Reading a nanobody interface with a DinB family protein

The target is a DinB family protein from Streptomyces, possibly a single domain of it. The site of interest is a patch of helices and loops carrying both charged and nonpolar side chains.

Target sequence: MSRTFERPPLLADERTSLTGWLELQRKILRWKCDGLSEEDARRSVVPTSPLMTMAGLLVHARWTEHTWLDVVFLGGDSTPNPAFDESAPEDADWSTDGVTLAQVLADYEAQCVHSDEIIAAASLDDVARHPDFPRNRANLRWILTHLIEETGRHAGHADIVRELIDGAKGYY

Starting nanobody (VHH): QVQLQESGGGLVQAGGSLRLSCAASGNTFGIDAMGWYRQAPGKEREFVAGIYDDETYYADSVKGRFTISRDNAKNTVYLQMNSLKPEDTAVYYCAAQKDYTMRPYWGQGTQVTVSS

The predicted pose of the binder on its target:
């Protein structure tokens, strides 16, 4: 039985392994939104985490990649990333206000394409350019490893949220 | 909402020392990085020193003269500034960052003036 999405080759070099594992987590996260209505994608089903909806997970995943690659790694402008807006709530990068599920998915996919262009243009040893904090001196290897960790963790949250919405299960 | 309060600035003669403190309060859960920046009049804000987890980092211009540390509570950081030079004159800002939001928080700044 073949899987819906493929893992990186077992003997892949470091770059192929890191980029392949990240792409797998991204695909799983997107896949968990398949077949959901706009209403269901915004359902709050975890009482203590009301913004952790299926749409919210994708919005957060988009902004997490933007944060680590556009802002931290490249040293680019943080606007309009809500994770850097000091006037906004700390969880503003989860907000789905004013956007449809289709737009949320399109924005995430566009960010992933843009992220891949950044990754392809740099060495794993290149150090982040953002000037403001010592943690922002991570190299691309560290950043990719962290994106795999966070996207995978949120894919696990998506598994649970989707199951609570309509009973759909599946690892991939 | 994180509030950062700097203290310990002032006027000192060249060659002297100052110790800056920064206390974090409010919603401090998840703070994993704290540090110091400075801004002289007409210049851009520049990194001085930082702590991430237990690792310390310094700008080249202050290595060997400044030491960053924190207390066991991990919500207060200190900057020990020795062998001060007039070039160190600036407003010193404390900064903090949380692991999960990347949202930077800044203090109001404390003036350090080093006279000849």
């Amino acid at each position: 039985m073949s899987r819906t999405f493929e893992r990186p080759p077992l003997l892949a070099d470091e770059r192929t392994s890191l980029t392949g594992w990240l792409e797998l987590q991204r695909k799983i996260l997107r896949w968990k939104c398949d077949g959901l209505s706009e209403e269901d994608a915004r359902r709050s089903v975890v009482p203590t985490s009301p913004l952790m909806t299926m749409a919210g997970l994708l919005v957060h995943a988009r902004w997490t990649e933007h944060t680590w690659l556009d802002v931290v790694f490249l040293g680019g402008d943080s606007t309009p990333n809500p994770a850097f807006d000091e006037s906004a709530p700390e969880d503003a990068d989860w907000s789905t206000d004013g956007v449809t599920l289709a737009q949320v998915l399109a924005d995430y996919e566009a960010q992933c394409v843009h992220s891949d262009e950044i990754i392809a243009a740099a060495s794993l040893d290149d150090v982040a350019r953002h000037p403001d904090f010592p943690r922002n001196r991570a190299n691309l290897r560290w950043i990719l490893t962290h994106l795999i960790e966070e996207t995978g963790r949120h894919a696990g949250h998506a598994d649970i949220v989707r199951e609570l919405i309509d009973g759909a299960k599946g690892y991939y | 909402q994180v509030q950062l309060q700097e203290s310990g600035g002032g006027l000192v003669q060249a060659g002297g020392s100052l110790r800056l403190s920064c206390a974090a309060s409010g919603n401090t859960f998840g703070i994993d990085a704290m540090g110091w920046y400075r801004q002289a009049p007409g210049k851009e804000r520049e990194f001085v020193a930082g702590i991430y987890d237990d690792e310390t980092y310094y700008a080249d211009s202050v290595k060997g003269r400044f030491t960053i540390s924190r207390d066991n509570a991990k919500n207060t950081v200190y900057l020990q500034m020795n062998s001060l030079k007039p070039e160190d004159t600036a407003v010193y800002y404390c900064a903090a960052q949380k692991d999960y939001t990347m949202r930077p928080y800044w203090g109001q700044g404390t003036q350090v003036t080093v006279s000849s």

Numbering runs sequentially along each chain and follows no antibody scheme. Residues belong to the binder unless marked as the target's, and CDR1 to CDR3 are its variable loops. Every outcome is computed from predicted structures, and nothing is measured.

Each step makes swaps in the reference, the best design so far, and only a predicted improvement is carried forward.

Problem 1. In CDR2, G50 has no stable contact and Y52 rests on target R135. In CDR3, R103 hydrogen-bonds to the backbone of target E86 and A88. Suppose G50K, Y52R and R103N are present. Is this a poorer binder?

Solution. Yes, a far poorer one is predicted. No reliable binding geometry emerges, so contacts cannot explain the loss.

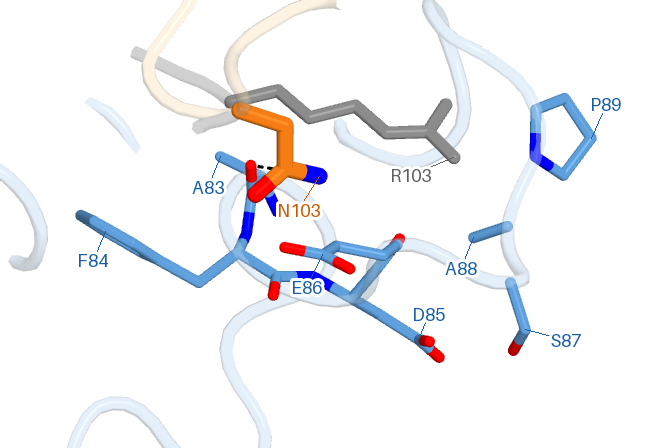
R103N beside target E86 and A88, with the old side chain gray, the new one orange and target residues blue. In every panel, a dashed line is a polar contact in that particular model; a bond that most other predictions lack is treated as absent in the text.

Problem 2. I51 in CDR2 lacks a partner, Y52 lies against target R135, and A96 in CDR3 grazes target F133. Are I51L, Y52N and A96V likely to strengthen binding?

Solution. No, they are predicted to be neutral. N52 only brushes target R135, and the other two make no lasting contact. The ring at 52 seems dispensable in this setting.

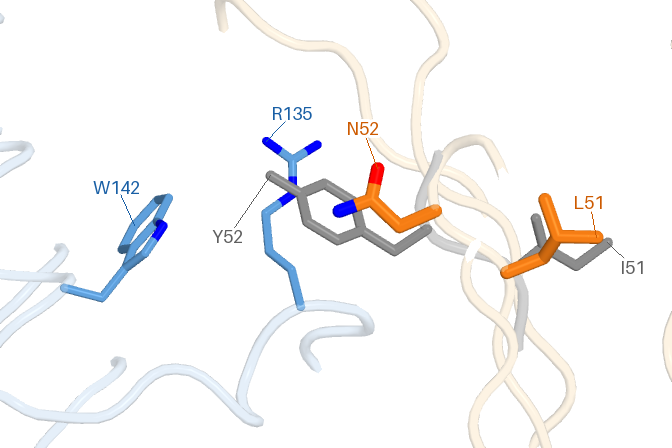
Y52N and I51L with target R135 and W142.

Problem 3. Y57 in CDR2 meets target P134, while in CDR3 A95 meets target F133 and Y100 skims target E90. After Y57M, A95I and Y100N, does binding go down?

Solution. No, predicted binding stays level. M57 reaches target P134 and R137, perhaps offsetting the contacts lost at 95 and 100 and between M102 and target R135.

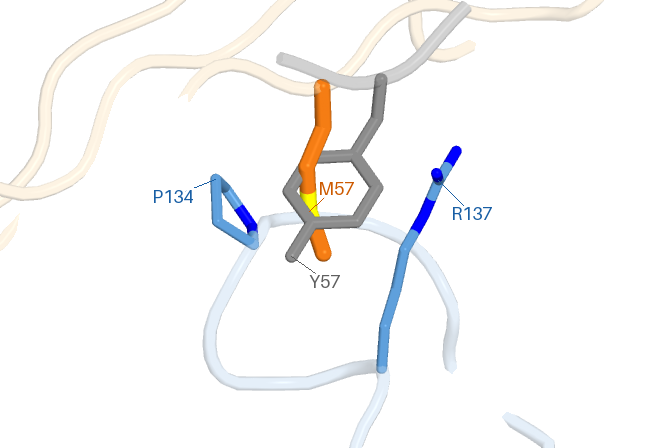
Y57M with target P134 and R137.

Problem 4. In CDR3, Q97 sits against target F133 and R135, and D99 grazes the latter. Do Q97R and D99S weaken the interaction?

Solution. No, the modelled interaction is essentially unaffected. R97 forms a salt bridge with target D132 but approaches the positive target R135, and K98 loses its bridge to target E90. These effects may cancel.

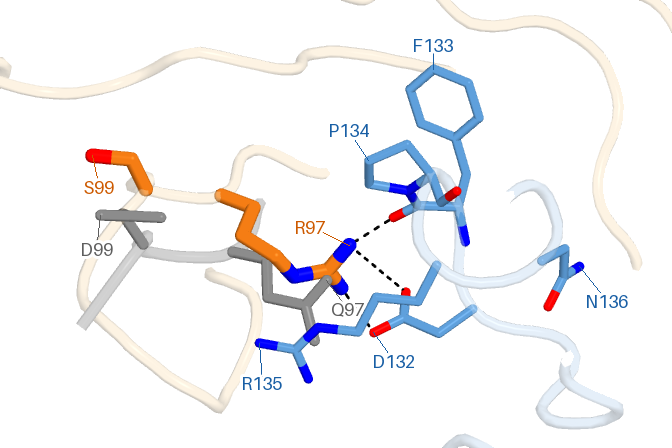
Q97R and D99S with target D132, F133 and R135.

Problem 5. D32 in CDR1 forms a salt bridge with target R135, Y52 leans on that arginine, and R103 holds the target's backbone. Consider D32P, Y52R and R103H. Do they raise, lower or preserve binding?

Solution. They lower predicted binding, and the binder's placement is too uncertain to read contacts. As in step 1, Y52R accompanies the loss of R103, so their effects cannot be separated.

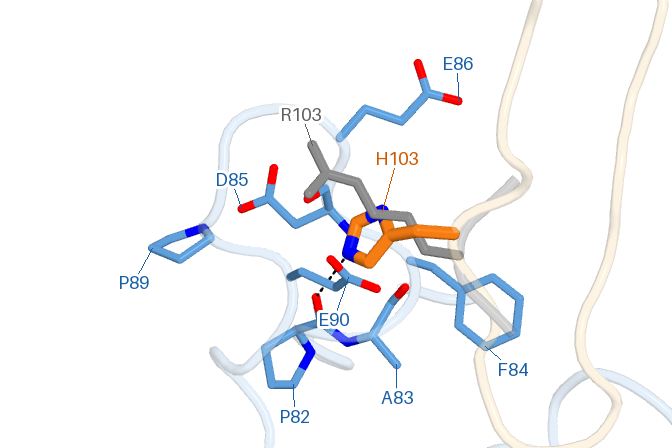
R103H with target A83, E86 and P89.

Problem 6. D32, Y52 and Q97 all touch target R135. Suppose the binder carries D32Q, Y52Q and Q97M. Does it become poorer?

Solution. No, it is expected to be about as good. Q52 and M97 settle on target P134, and R103 gains backbone partners in target P82 and A83. This may compensate for the salt bridges lost at 32 and 98.

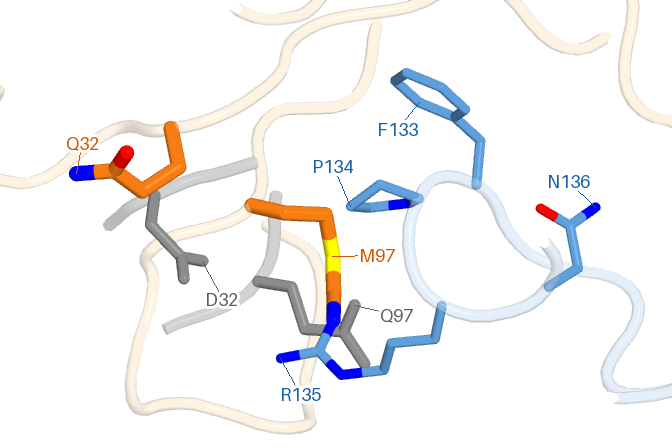
Q97M and D32Q with target F133, P134 and R135.

Problem 7. In CDR3, M102 lies on target T67, F84 and R135, while P104 brushes target E86. Are M102P and P104L likely to strengthen binding?

Solution. Yes, stronger binding is predicted, and both swaps enter the reference. P102 fits against target T67, A83 and F84, L104 reaches target D132, and Y105 adds packing against target E90. Proline restricts the backbone, so moving it may set the loop in a more suitable shape.

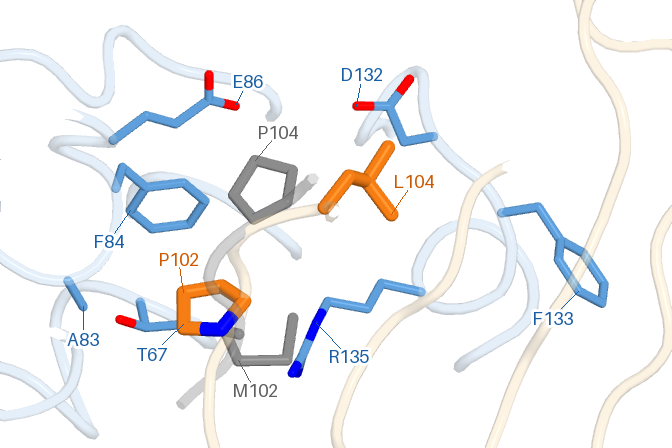
M102P and P104L with target T67, A83, F84 and D132.

Problem 8. D32 now lacks a stable contact, as does D53 in CDR2, and D99 just reaches target R135. After D32N, D53Y and D99E, does binding go down?

Solution. No, computed binding goes up instead, and all three join the reference. None of the new residues touches the target consistently, so the contacts leave this gain unexplained.

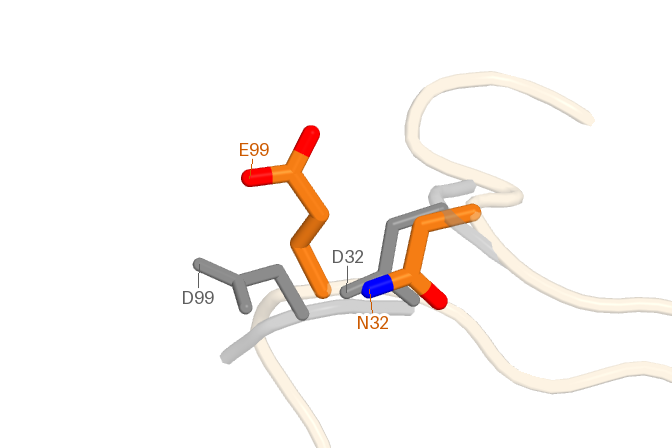
D32N and D99E, with no target residue near enough to draw.

Problem 9. I51 grazes target F133, and R103 now hydrogen-bonds to the backbone of target P82, A83, D85, A88 and P89. Do I51L and R103D weaken the interaction?

Solution. Yes, the predicted interaction weakens. D103 touches target F84 but sits near the negative target E86, and K98 loses its salt bridge. Aspartate cannot donate hydrogen bonds to backbone carbonyls as arginine does, making it the likelier cause, since L51 keeps the same faint contact.

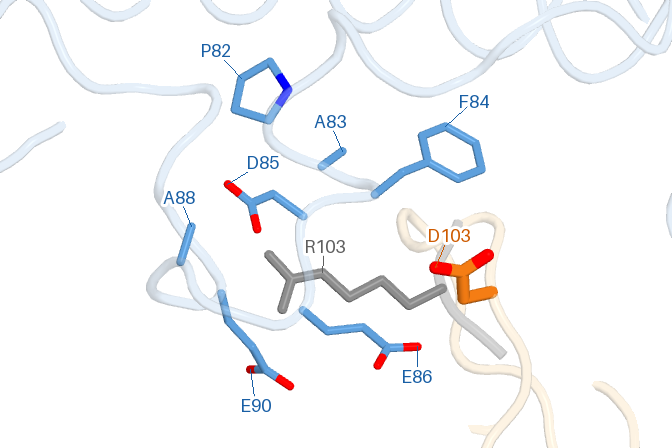
R103D with target F84, D85 and E86.

Problem 10. Q97 rests on target P134 and R135 and hydrogen-bonds to the latter. Consider Q97A. Does it raise, lower or preserve binding?

Solution. It raises predicted binding greatly and joins the reference. A97 still touches target P134, A33 in CDR1 gains packing on target F133, and the backbone of E99 bonds to target R135. A small side chain probably lets its neighbours approach, which here outweighs a lost hydrogen bond.

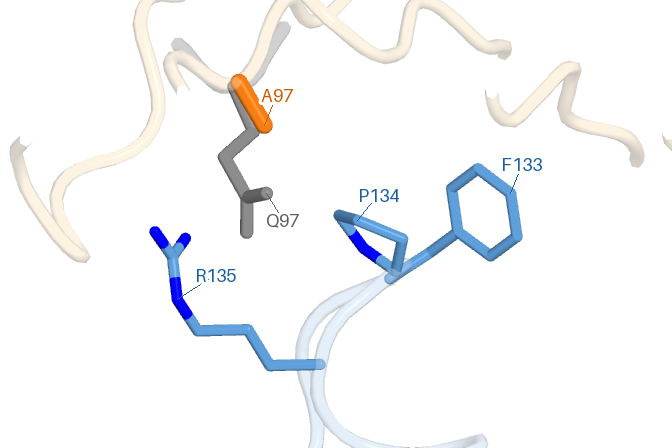
Q97A with target F133, P134 and R135.

Problem 11. Y100 has no lasting contact with the target. Suppose Y100G is present. Is the binder poorer?

Solution. Yes, it is predicted to be poorer. G100 makes no contact either, but E99 loses its backbone bond to target R135. Glycine may loosen the loop, which would also fit asparagine being tolerated here in step 3.

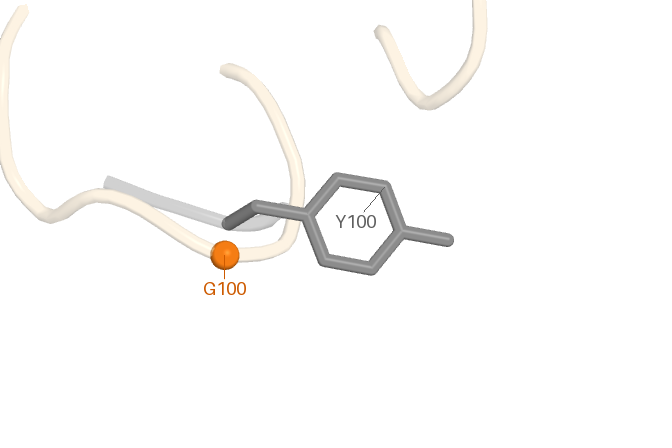
Y100G, with no target residue near enough to draw.

Problem 12. Y52 covers target F133 and P134, Y57 covers target F133 and R137, and L104 meets target D132. Are Y52Q, Y57S and L104I likely to strengthen binding?

Solution. No, they are expected to weaken it sharply. All three keep their partners, but A33 leaves target F133, E99 loses its bond to target R135, and R103 releases target P82. The fit may shift unfavourably despite new contacts elsewhere, though no single swap can be blamed.

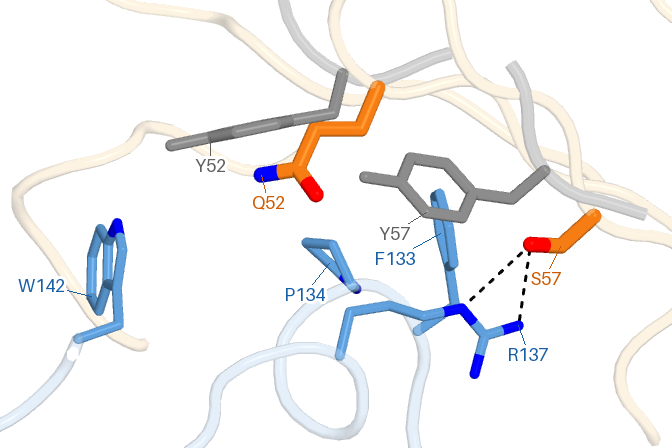
Y52Q and Y57S with target F133, P134 and R137.

Problem 13. G50 and I51 both lightly touch target F133. After G50F and I51L, does binding go down?

Solution. Yes, modelled binding goes down. F50 contacts target F133, P134 and R137, while Y52 and Y57 both lose target F133. The added ring plausibly displaces better packing than it supplies.

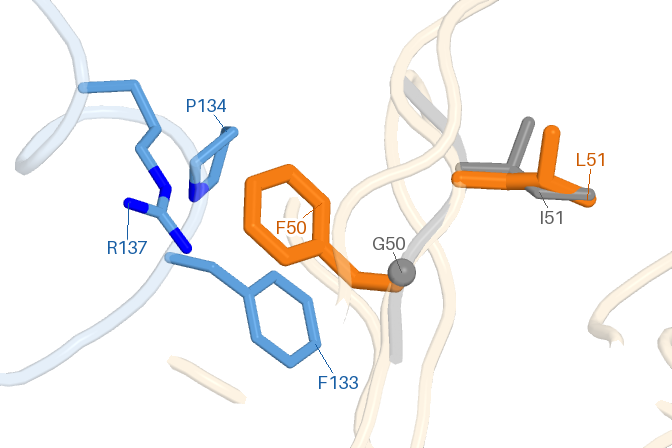
G50F and I51L with target F133, P134 and R137.

Problem 14. Y57 lies against target F133 and R137, and the backbone of E99 bonds to target R135. Do Y57K and E99D weaken the interaction?

Solution. Yes, the predicted loss is large. K57 keeps both partners but brings positive charge beside target R137, and D99 only skims target R135. Repulsion and the missing bond may both contribute, despite a new salt bridge from E55 to target R137.

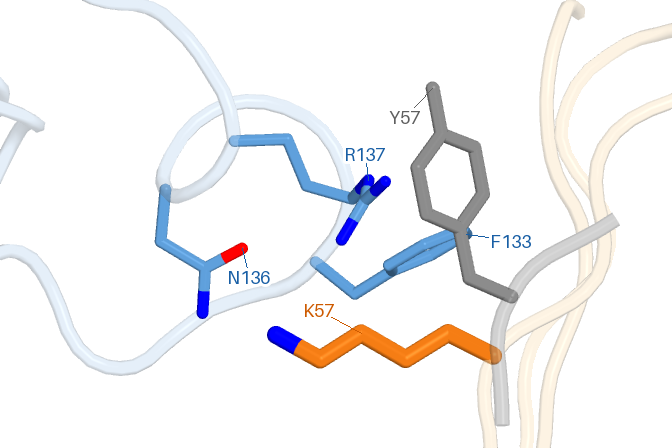
Y57K with target F133 and R137.

Problem 15. Y57 touches target F133 and R137, A97 touches target P134, and E99 bonds to target R135. Consider Y57F, A97L and E99D. Do they raise, lower or preserve binding?

Solution. They lower computed binding. F57 keeps the tyrosine's partners and L97 adds target R135, but the backbone bonds from 99 and T101 to that arginine disappear. Bulk at 97 or the shorter side chain at 99 may disturb the loop.

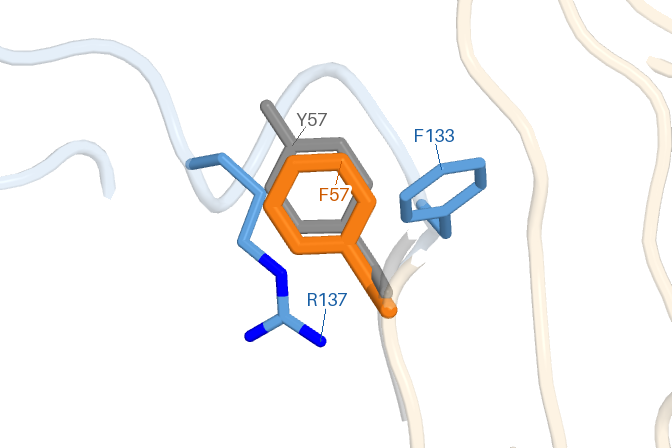
Y57F with target F133 and R137.

Problem 16. Start from those same contacts at Y57, A97 and E99, and suppose Y57F, A97Q and E99D are present. Is this a poorer binder?

Solution. Yes, a much poorer one is predicted. Q97 regains its hydrogen bond to target R135, while 99 loses its own. Only position 97 differs from step 15, suggesting that glutamine suits it even less than leucine does.

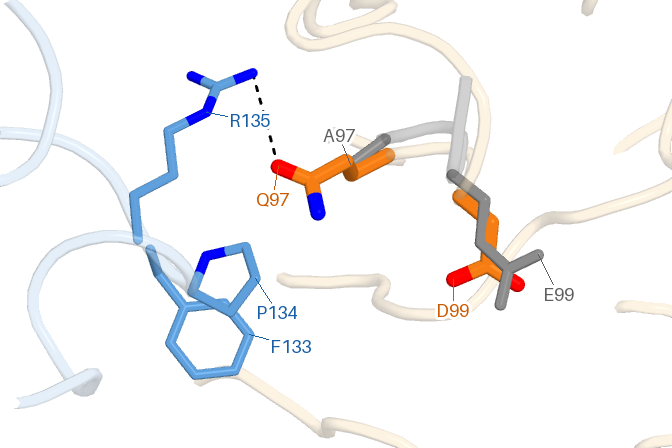
A97Q and E99D with target P134 and R135.

Problem 17. E99 holds target R135 through its backbone alone. Is E99G likely to strengthen binding?

Solution. No, it is predicted to weaken it severely. G99 loses the bond, and R103 gives up some of its hold on target P82 and A83. Glutamate may help shape the loop, so a side chain can matter even when only the backbone makes contact.

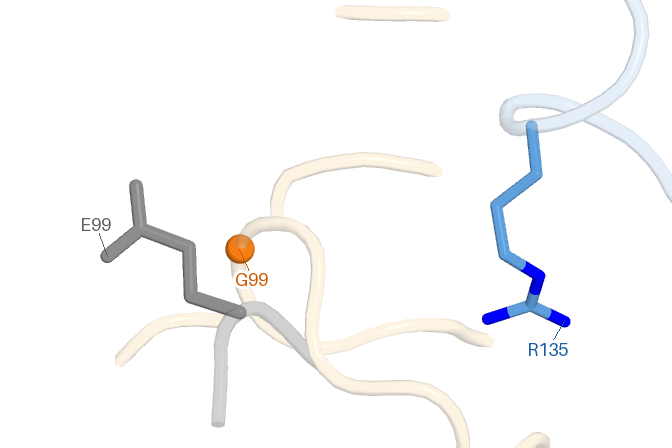
E99G with target R135.

Problem 18. Y52 rests on target F133 and P134, P102 on target T67, A83, F84 and R135, and L104 on target D132. After Y52W, P102Q and L104Y, does binding go down?

Solution. Yes, predicted binding falls steeply. W52 adds target W142, Q102 hydrogen-bonds to target R135, and Y104 adds target F133, yet A33, A97 and E99 each lose a contact. Larger side chains and the missing proline may spoil the close fit.

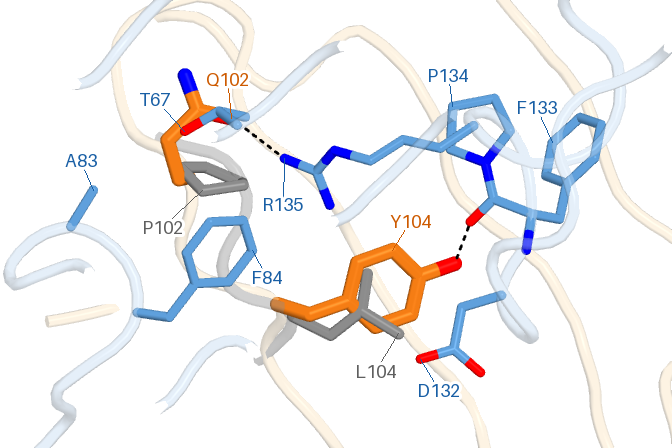
P102Q and L104Y with target T67, F84, F133 and R135.

The best design overall is the reference from step 10, carrying D32N, D53Y, Q97A, D99E, M102P and P104L. It is predicted to bind far better than the start, with a confidently modelled interface.

Final sequence: QVQLQESGGGLVQAGGSLRLSCAASGNTFGINAMGWYRQAPGKEREFVAGIYYDETYYADSVKGRFTISRDNAKNTVYLQMNSLKPEDTAVYYCAAAKEYTPRLYWGQGTQVTVSS

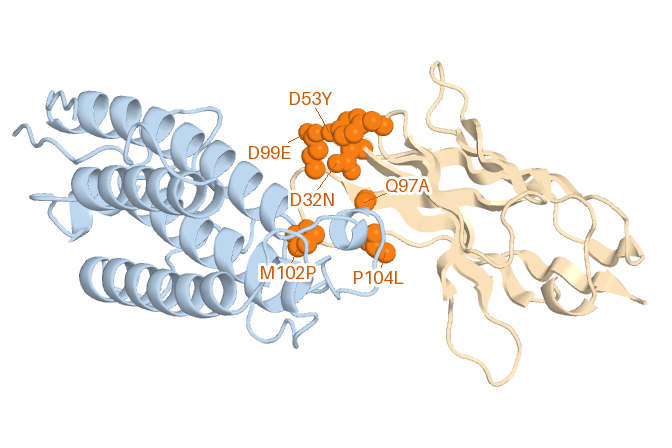
The final complex, with the target pale blue, the binder pale orange and side chains that differ from the start as orange spheres.

The predictions favor a binder that surrounds target F133 and P134 with a mix of small and aromatic side chains: A33 and A97, framework Y37 and F47, and Y52 and Y57. Alanine at 97 has the clearest support, because its gain comes from a single swap.

In CDR3, they favor arginine at 103 to bond with the target's backbone between P82 and P89, with K98 and Y105 engaging target E90. Proline at 102 and leucine at 104 help as a pair, and glutamate at 99 appears to keep the loop's backbone in place against target R135.

They disfavor glycine at 99 or 100. On the weaker evidence of combined swaps, they also disfavor aspartate at 99, replacing R103, bulk at 50 and positive charge in CDR2 near target R135 and R137. An added contact is expected to help only if the close fit around it survives.